The surface this nanobody covers is a helical stretch rich in acidic residues, a neighbouring hydrophobic patch and the C-terminal tail of a YCII-related domain-containing protein from Actinomycetota. Every structure and every effect on binding described here is computed, not measured.

Target sequence: MSYLWTAELTPGAETSDDDLAGAGIGKRFDDQAQAEAWLAEYYDDLSDLGVAQVSLFEEDRLVYGPMSLDEQ

Starting nanobody: QVQLQESGGGLVQAGDSLRLSCAASGRIAINLAFGWFRQAPGKEREFVAGIELSDGSTHYADFVKGRFTISRDNVKNTVYLQMNSLKPEDTAVYYCAAKFWIRASWAAEYFHYWGQGTQVTVSS

Modelled complex:
């Protein structure tokens, strides 16, 4: 089973698919805990890159999301 | 990233009260949850109390039995643990921790941000 994060950009953002891939969007994880740990480490970078929301998939099944990366 | 700093630990007598503080800094995302854990020497780290930032929902370990209350101050990004009716068995290092509330679990293995801990000692 593999997990991955998908990203939804802030309206008007011009972030490319290559930029997203370079930041780790599309990286696959063996389990959900690893995916969550990765997000905890990199969500600041994703937010700075223009990612507004992320969703977690197991294969084609939505596990969680969309989740906003906005500050409190 | 999220950084956590506990304070307020100390030596007290059984029956006393103590309030722990956890100051959170960095980018505090709305979907974070904060938890207090404790660990006595030779024992595993155990969940005490937790709070979800999004809606303020709280959860407590069974052993708390209404003696402890978790709360937060959103302006200061500080989470508190009010501990009343302290017992010698509450002696431990208390840790503040945080995670994204994706998996609805308070198990320590799912928490990614941890403070350094504060010692609470309750004498007879």
């Amino acid at each position: 089973m593999s997990y991955l994060w998908t990203a939804e950009l802030t309206p008007g953002a011009e972030t490319s698919d290559d930029d997203l891939a370079g930041a780790g969007i599309g990286k696959r994880f063996d389990d959900q805990a690893q995916a969550e740990a990765w997000l905890a480490e990199y969500y600041d970078d994703l937010s700075d890159l223009g990612v507004a929301q992320v969703s977690l998939f197991e294969e084609d099944r939505l596990v969680y999301g969309p989740m906003s990366l906005d500050e409190q | 990233q999220v950084q956590l700093q506990e304070s307020g630990g100390g030596l007290v007598q059984a029956g006393d009260s103590l309030r722990l503080s956890c100051a959170a800094s960095g980018r505090i995302a709305i979907n974070l949850a904060f938890g207090w854990f404790r660990q006595a020497p030779g024992k595993e780290r155990e969940f005490v109390a937790g709070i979800e930032l999004s809606d303020g929902s709280t959860h407590y370990a069974d052993f708390v039995k209404g003696r402890f209350t978790i709360s937060r101050d959103n302006v200061k990004n500080t989470v508190y643990l009010q501990m009343n009716s302290l017992k010698p068995e509450d002696t431990a290092v208390y840790y503040c921790a945080a995670k994204f509330w994706i998996r609805a679990s308070w198990a320590a293995e799912y928490f990614h941000y941890w403070g350094q801990g504060t010692q609470v000692t309750v004498s007879s």

Residues are numbered sequentially along each chain, not by an antibody scheme, and mutations are always in the binder. At the start, its CDR1 loop lies along the target's tail and Y43, while CDR3 covers the target's E36, A40, Y64 and M67. Each candidate is made from the best design so far and compared with it.

Does predicted binding go down after F to Y at position 100 and Y to V at position 113, where the phenylalanine rests against target A40, Y43 and M67 and the tyrosine touches A40 and hydrogen-bonds to its backbone?

Yes, it falls sharply, and no reliable pose emerges. An added hydroxyl in a hydrophobic contact or the loss of a large ring could be responsible; this pair cannot tell them apart.

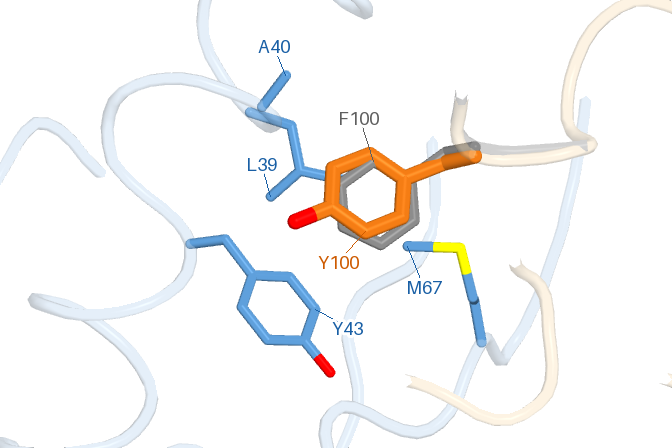
F to Y at position 100, with the old side chain gray, the new one orange, and target L39, A40, Y43 and M67 blue. These views use one predicted model apiece and draw its polar contacts as dashes; the text goes by what most predictions agree on, which may be fewer bonds.

Is the candidate with R to S at position 103, where the CDR3 arginine only grazes target Q32, A33 and E36, predicted to bind less well?

No, about as well. Serine hydrogen-bonds to target E36 through both side chain and backbone, but binder I30 loses its backbone bond to target D70, perhaps offsetting the gain. The mutation is not kept.

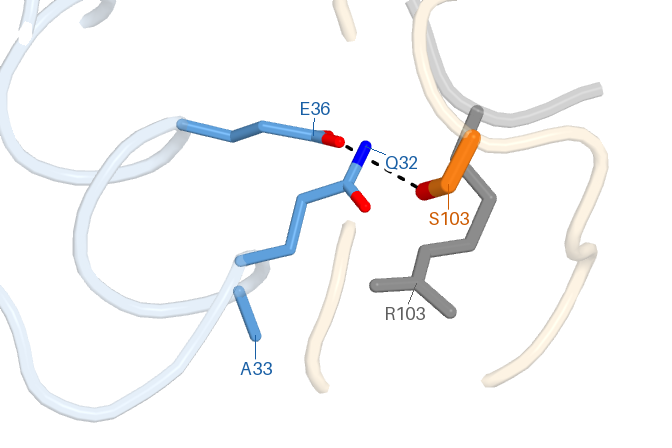
R to S at position 103, beside target Q32, A33 and E36.

Could K to R at position 99, a CDR3 site with no stable target contact, boost binding?

No, predicted binding stays level. Arginine makes no stable contact either, which probably explains why this charge-preserving swap matters little.

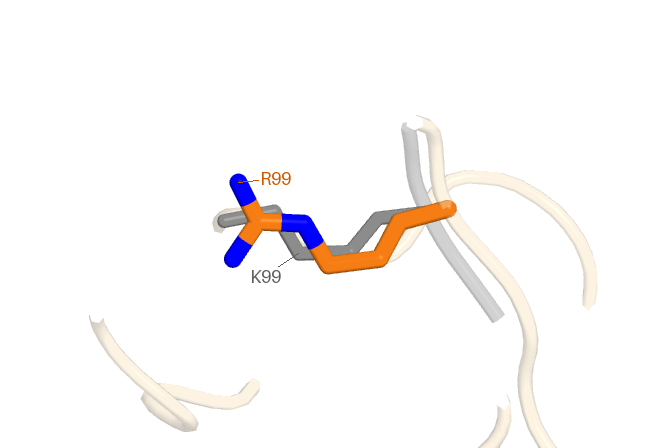
K to R at position 99, with no target residue close enough to draw.

Does modelled binding drop after I to V at position 102, where the CDR3 isoleucine nestles among target W5, E36, Y64 and M67?

No, it holds steady. Valine reaches the same residues, so this largely hydrophobic patch seems to tolerate a slightly smaller aliphatic side chain.

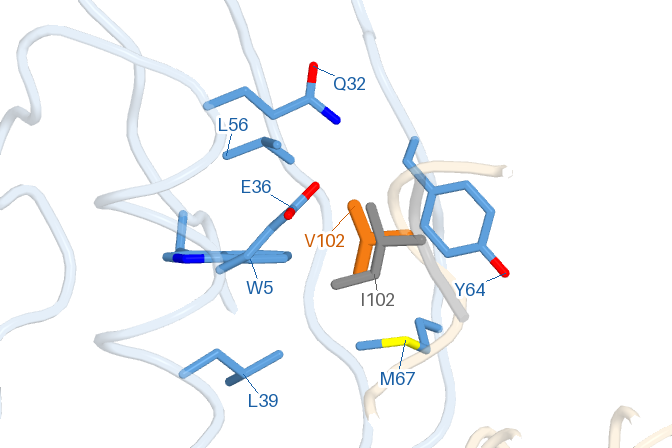
V replacing I at position 102, near target W5, E36, Y64 and M67.

Does the candidate with I to L at position 102, against that same patch, bind less well?

No, it is predicted to bind about as well. Leucine keeps the packing and forms a backbone hydrogen bond to target Y64, while binder W101 loses its own. Where the side chain branches appears unimportant.

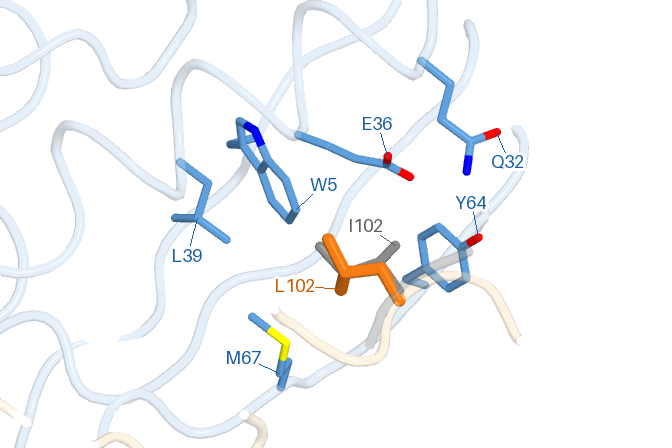
I to L at position 102, near target W5, E36, Y64 and M67.

In CDR1, R27 lies against target Y43, hydrogen-bonds to S47 and forms salt bridges with D44, D48 and E71. Could R to K at position 27 strengthen binding?

No, it is expected to stay level. Lysine retains the packing and hydrogen bonds but bridges only to target E71. A long, positive side chain may be enough for this acidic region.

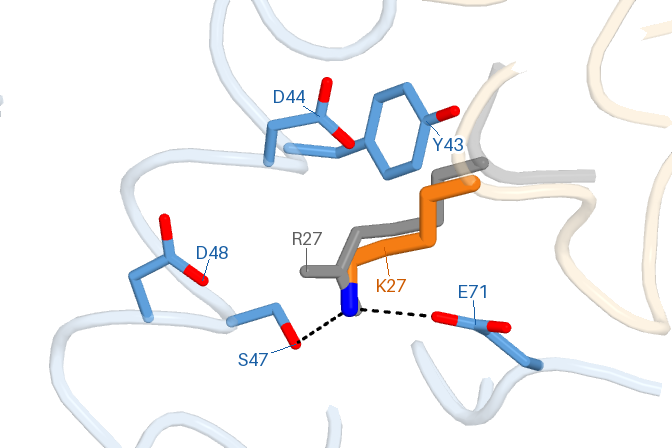
R to K at position 27, among target Y43, D44, S47, D48 and E71.

Does computed binding fall after N to D at position 31, where the CDR1 asparagine hydrogen-bonds to target Y64 and touches M67?

No, it stays about the same. The similarly shaped aspartate still touches target M67, and the bond it gives up to Y64 seems dispensable.

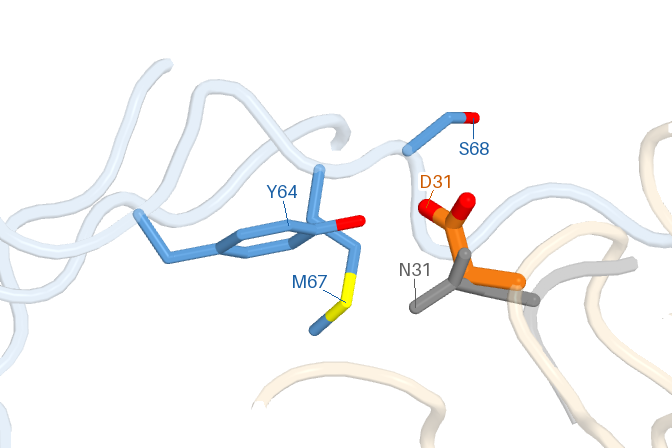
N to D at position 31, beside target Y64, M67 and S68.

Is the candidate with N to V at position 31, replacing that same partner of target Y64 and M67, expected to bind less well?

Yes, far less well, and it cannot be placed with confidence. Since aspartate manages without the hydrogen bond, valine's branched, nonpolar shape is the likelier problem.

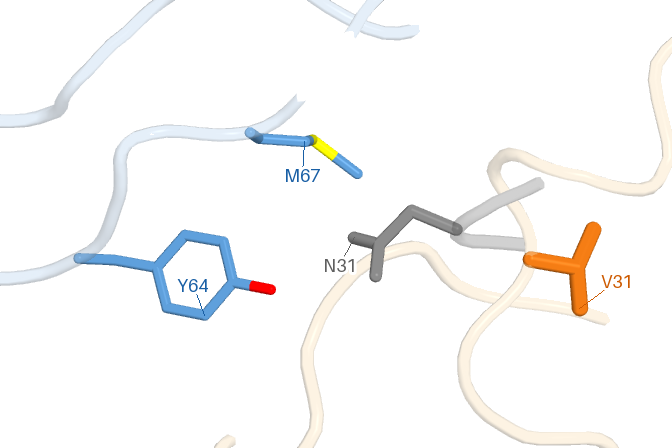
N to V at position 31, beside target Y64 and M67.

Could I to H at position 102 and H to M at position 112 boost binding, given that the isoleucine contacts target W5, E36, Y64 and M67, and the histidine target E36, A37 and A40?

No, predicted binding is much weaker, with no dependable pose. A polar ring may suit the hydrophobic patch poorly, but neither mutation is tested alone.

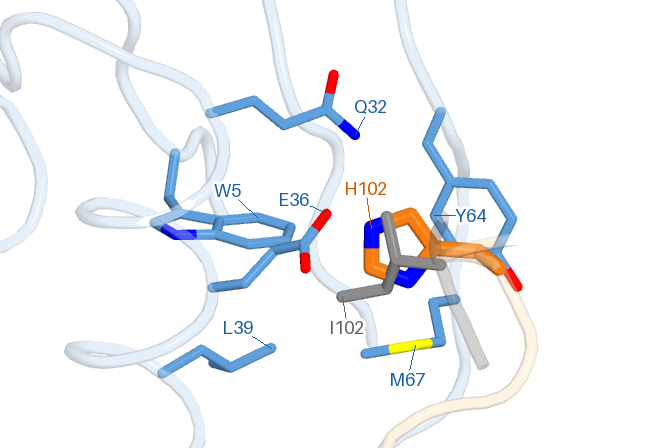
I to H at position 102, overlaid on the earlier design's pose near target W5, E36, Y64 and M67.

Does predicted binding go down after R to E at position 27 and R to K at position 103, where the first arginine pairs with target D44, D48 and E71 and the second brushes Q32, A33 and E36?

Yes, steeply, and the pose becomes uncertain. Repulsion between glutamate and the acidic surface is a plausible cause, though the lysine may contribute.

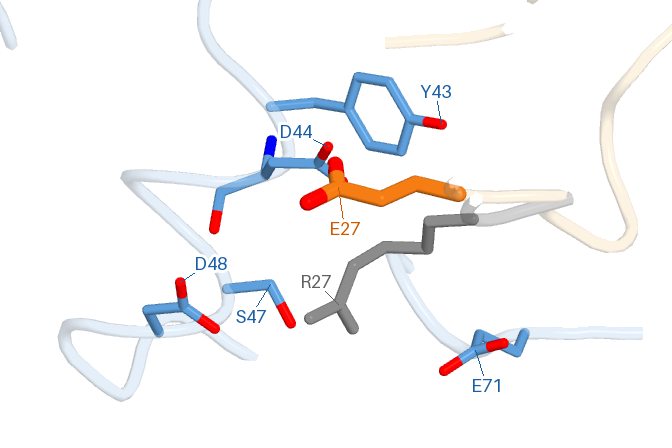
R to E at position 27, overlaid on the earlier design's pose near target D44, D48 and E71.

Does the candidate with Y to F at position 113, where the tyrosine touches target A40 and hydrogen-bonds to its backbone, bind less well?

No, its modelled binding is about equal. Phenylalanine loses the bond but lies against target A40 and Y43, suggesting that the hydroxyl is optional.

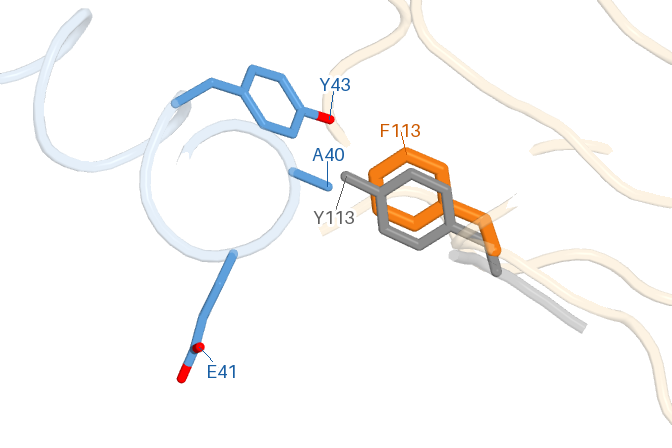
Y to F at position 113, beside target A40, E41 and Y43.

Could F to Y at position 100 alone, at the ring that meets target A40, Y43 and M67, improve binding?

No, it greatly reduces predicted binding and leaves no trustworthy pose. The hydroxyl probably lacks room or a polar partner. This mutation would suffice to explain the first candidate's result, leaving the effect of valine at position 113 unknown.

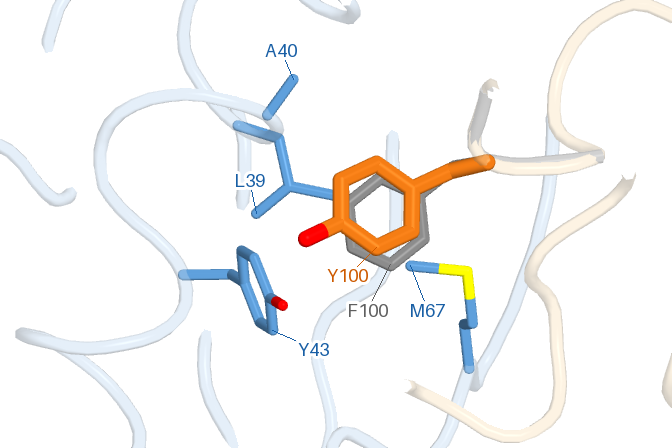
F to Y at position 100, overlaid on the earlier design's pose near target L39, A40, Y43 and M67.

Does modelled binding drop after R to A at position 27 and Y to Q at position 113, replacing the partner of target D44, D48 and E71 and the ring on target A40?

Yes, by a wide margin, and no convincing pose is found. The pair removes both a positive charge and an aromatic surface, and either loss might matter.

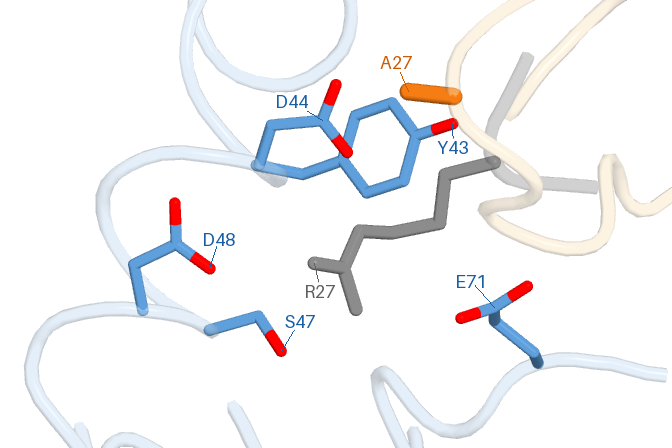
R to A at position 27, overlaid on the earlier design's pose near target Y43, D44, D48 and E71.

Is the candidate with I to W at position 102, where isoleucine meets target W5, E36, Y64 and M67, predicted to bind less well?

Yes, less well, and its placement is unsure. With valine and leucine tolerated, tryptophan is probably too bulky. The starting nanobody remains the best design so far.

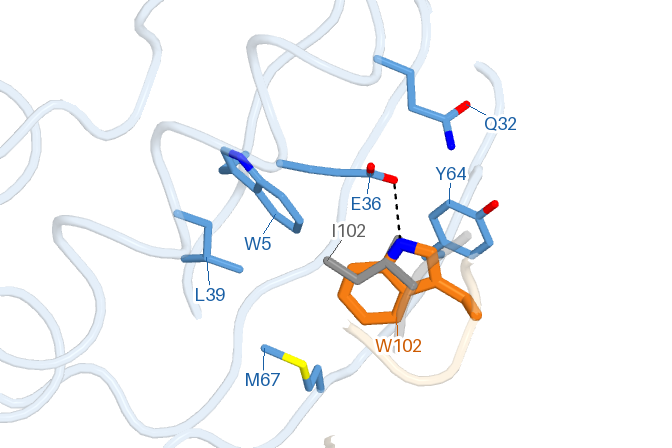
I to W at position 102, near target W5, E36, Y64 and M67.

Could L to F at position 32 and Y to N at position 110 boost binding, when the CDR1 leucine has no stable target contact and the CDR3 tyrosine only skims target A33?

Yes, predicted binding rises greatly, and both mutations are carried forward. Binder F32 settles against target Y43, while N110 makes no lasting contact. Binder F100 also reaches target L69 and binder R103 pairs with E36, though R27 loses its salt bridge to target E71. The new aromatic contact is an appealing explanation, but neither mutation can be credited separately.

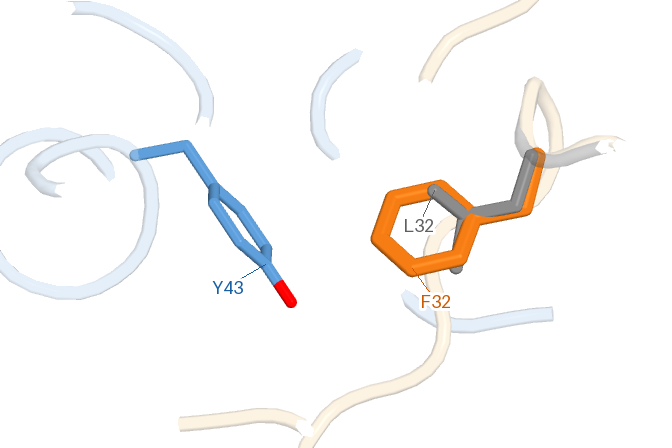
L to F at position 32, beside target Y43.

Does computed binding fall after G to N at position 26 and I to V at position 28, where the glycine grazes target E71 and the isoleucine touches Q72 and bonds with it backbone to backbone?

Yes, it falls far below the best design so far, without a reliable pose. CDR1 may need glycine's backbone freedom or isoleucine's extra reach to follow the target's tail.

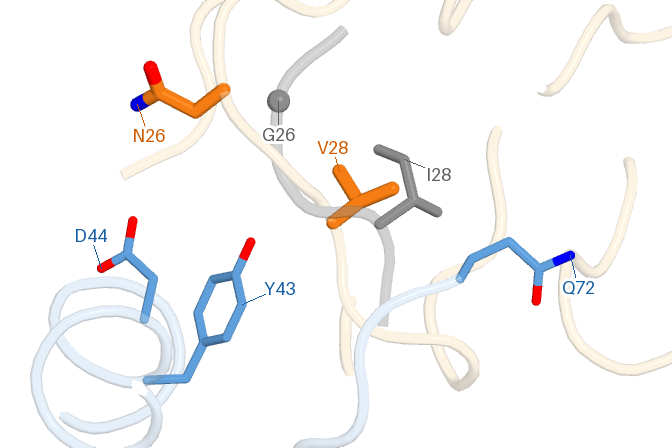
G to N at position 26 and I to V at position 28, near target Y43, D44 and Q72.

Does the candidate with R to G at position 103 bind less well, now that the arginine rests on target Q32 and A33 and forms a salt bridge with E36?

Yes, it is predicted to bind far less well. Glycine loses those contacts and only brushes target Y64. Serine, tolerated in the starting design, bonds to E36, so glycine may suffer from lacking a polar side chain or from loosening CDR3.

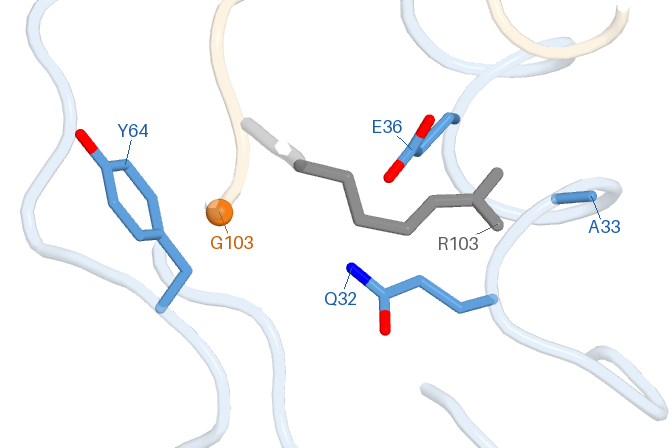
R to G at position 103, near target Q32, A33, E36 and Y64.

Could A to V at position 29, where the CDR1 alanine scarcely reaches target Y43, D70, E71 and Q72, strengthen binding?

Yes, predicted binding improves, and this becomes the best design so far. Valine packs against target Y43 and L69, probably filling hydrophobic space between helix and tail. That apparently outweighs two losses: binder I30's backbone bond to target D70 and binder F100's contact with L69.

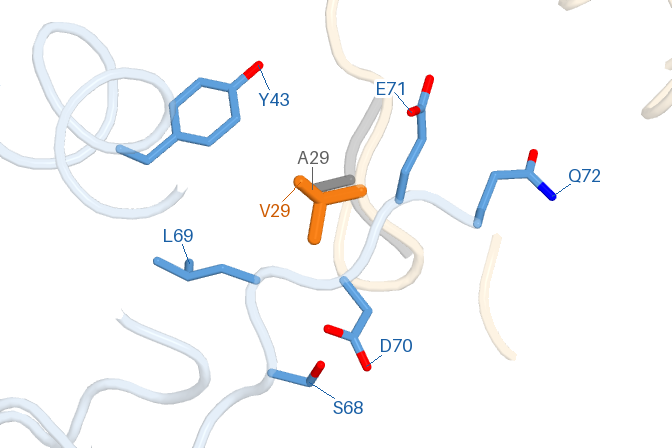
A to V at position 29, near target Y43, L69, D70, E71 and Q72.

Does predicted binding go down after V to E at position 29 and R to S at position 103, with the valine sitting on target Y43 and L69 and the arginine engaging Q32, A33 and E36?

Yes, sharply. Glutamate touches target Y43 but not L69, serine hydrogen-bonds to E36, and binder I28 loses its backbone bond to target Q72. A negative charge in a hydrophobic spot flanked by acids is the likelier cause, although serine is tested alone only in the starting design.

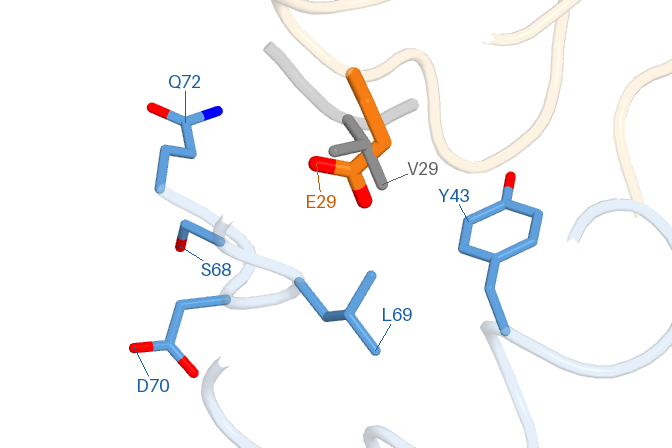
V to E at position 29, near target Y43, L69, D70 and Q72.

The best design overall carries A to V at position 29, L to F at position 32 and Y to N at position 110. It is predicted to bind far better than the start, with moderate confidence in the interface.

Final nanobody: QVQLQESGGGLVQAGDSLRLSCAASGRIVINFAFGWFRQAPGKEREFVAGIELSDGSTHYADFVKGRFTISRDNVKNTVYLQMNSLKPEDTAVYYCAAKFWIRASWAAENFHYWGQGTQVTVSS

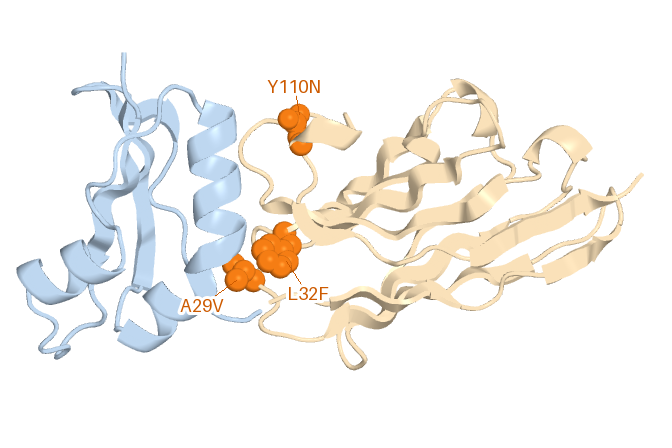
The whole final complex, with the target pale blue, the binder pale orange and side chains that differ from the start as orange spheres.

What does this target want from a binder?

The predictions favor surrounding target Y43 with nonpolar side chains: valine at binder position 29, phenylalanine at 100, and phenylalanine at 32, the last tested only alongside asparagine at 110. They favor a medium aliphatic residue at 102 against target W5, Y64 and M67, and a long, positive one at 27 near the acidic D44, although the final model shows no salt bridge there. Position 103 suits a residue that can bond to target E36, with arginine the best supported. Position 31 accepts asparagine or aspartate, and 113 tyrosine or phenylalanine.

The predictions disfavor tyrosine at 100, tryptophan at 102, valine at 31 and glycine at 103. With less certainty, because the evidence comes from paired mutations, they also argue against acidic residues at 27 or 29, histidine at 102, and disturbing binder G26 and I28 beside the target's tail.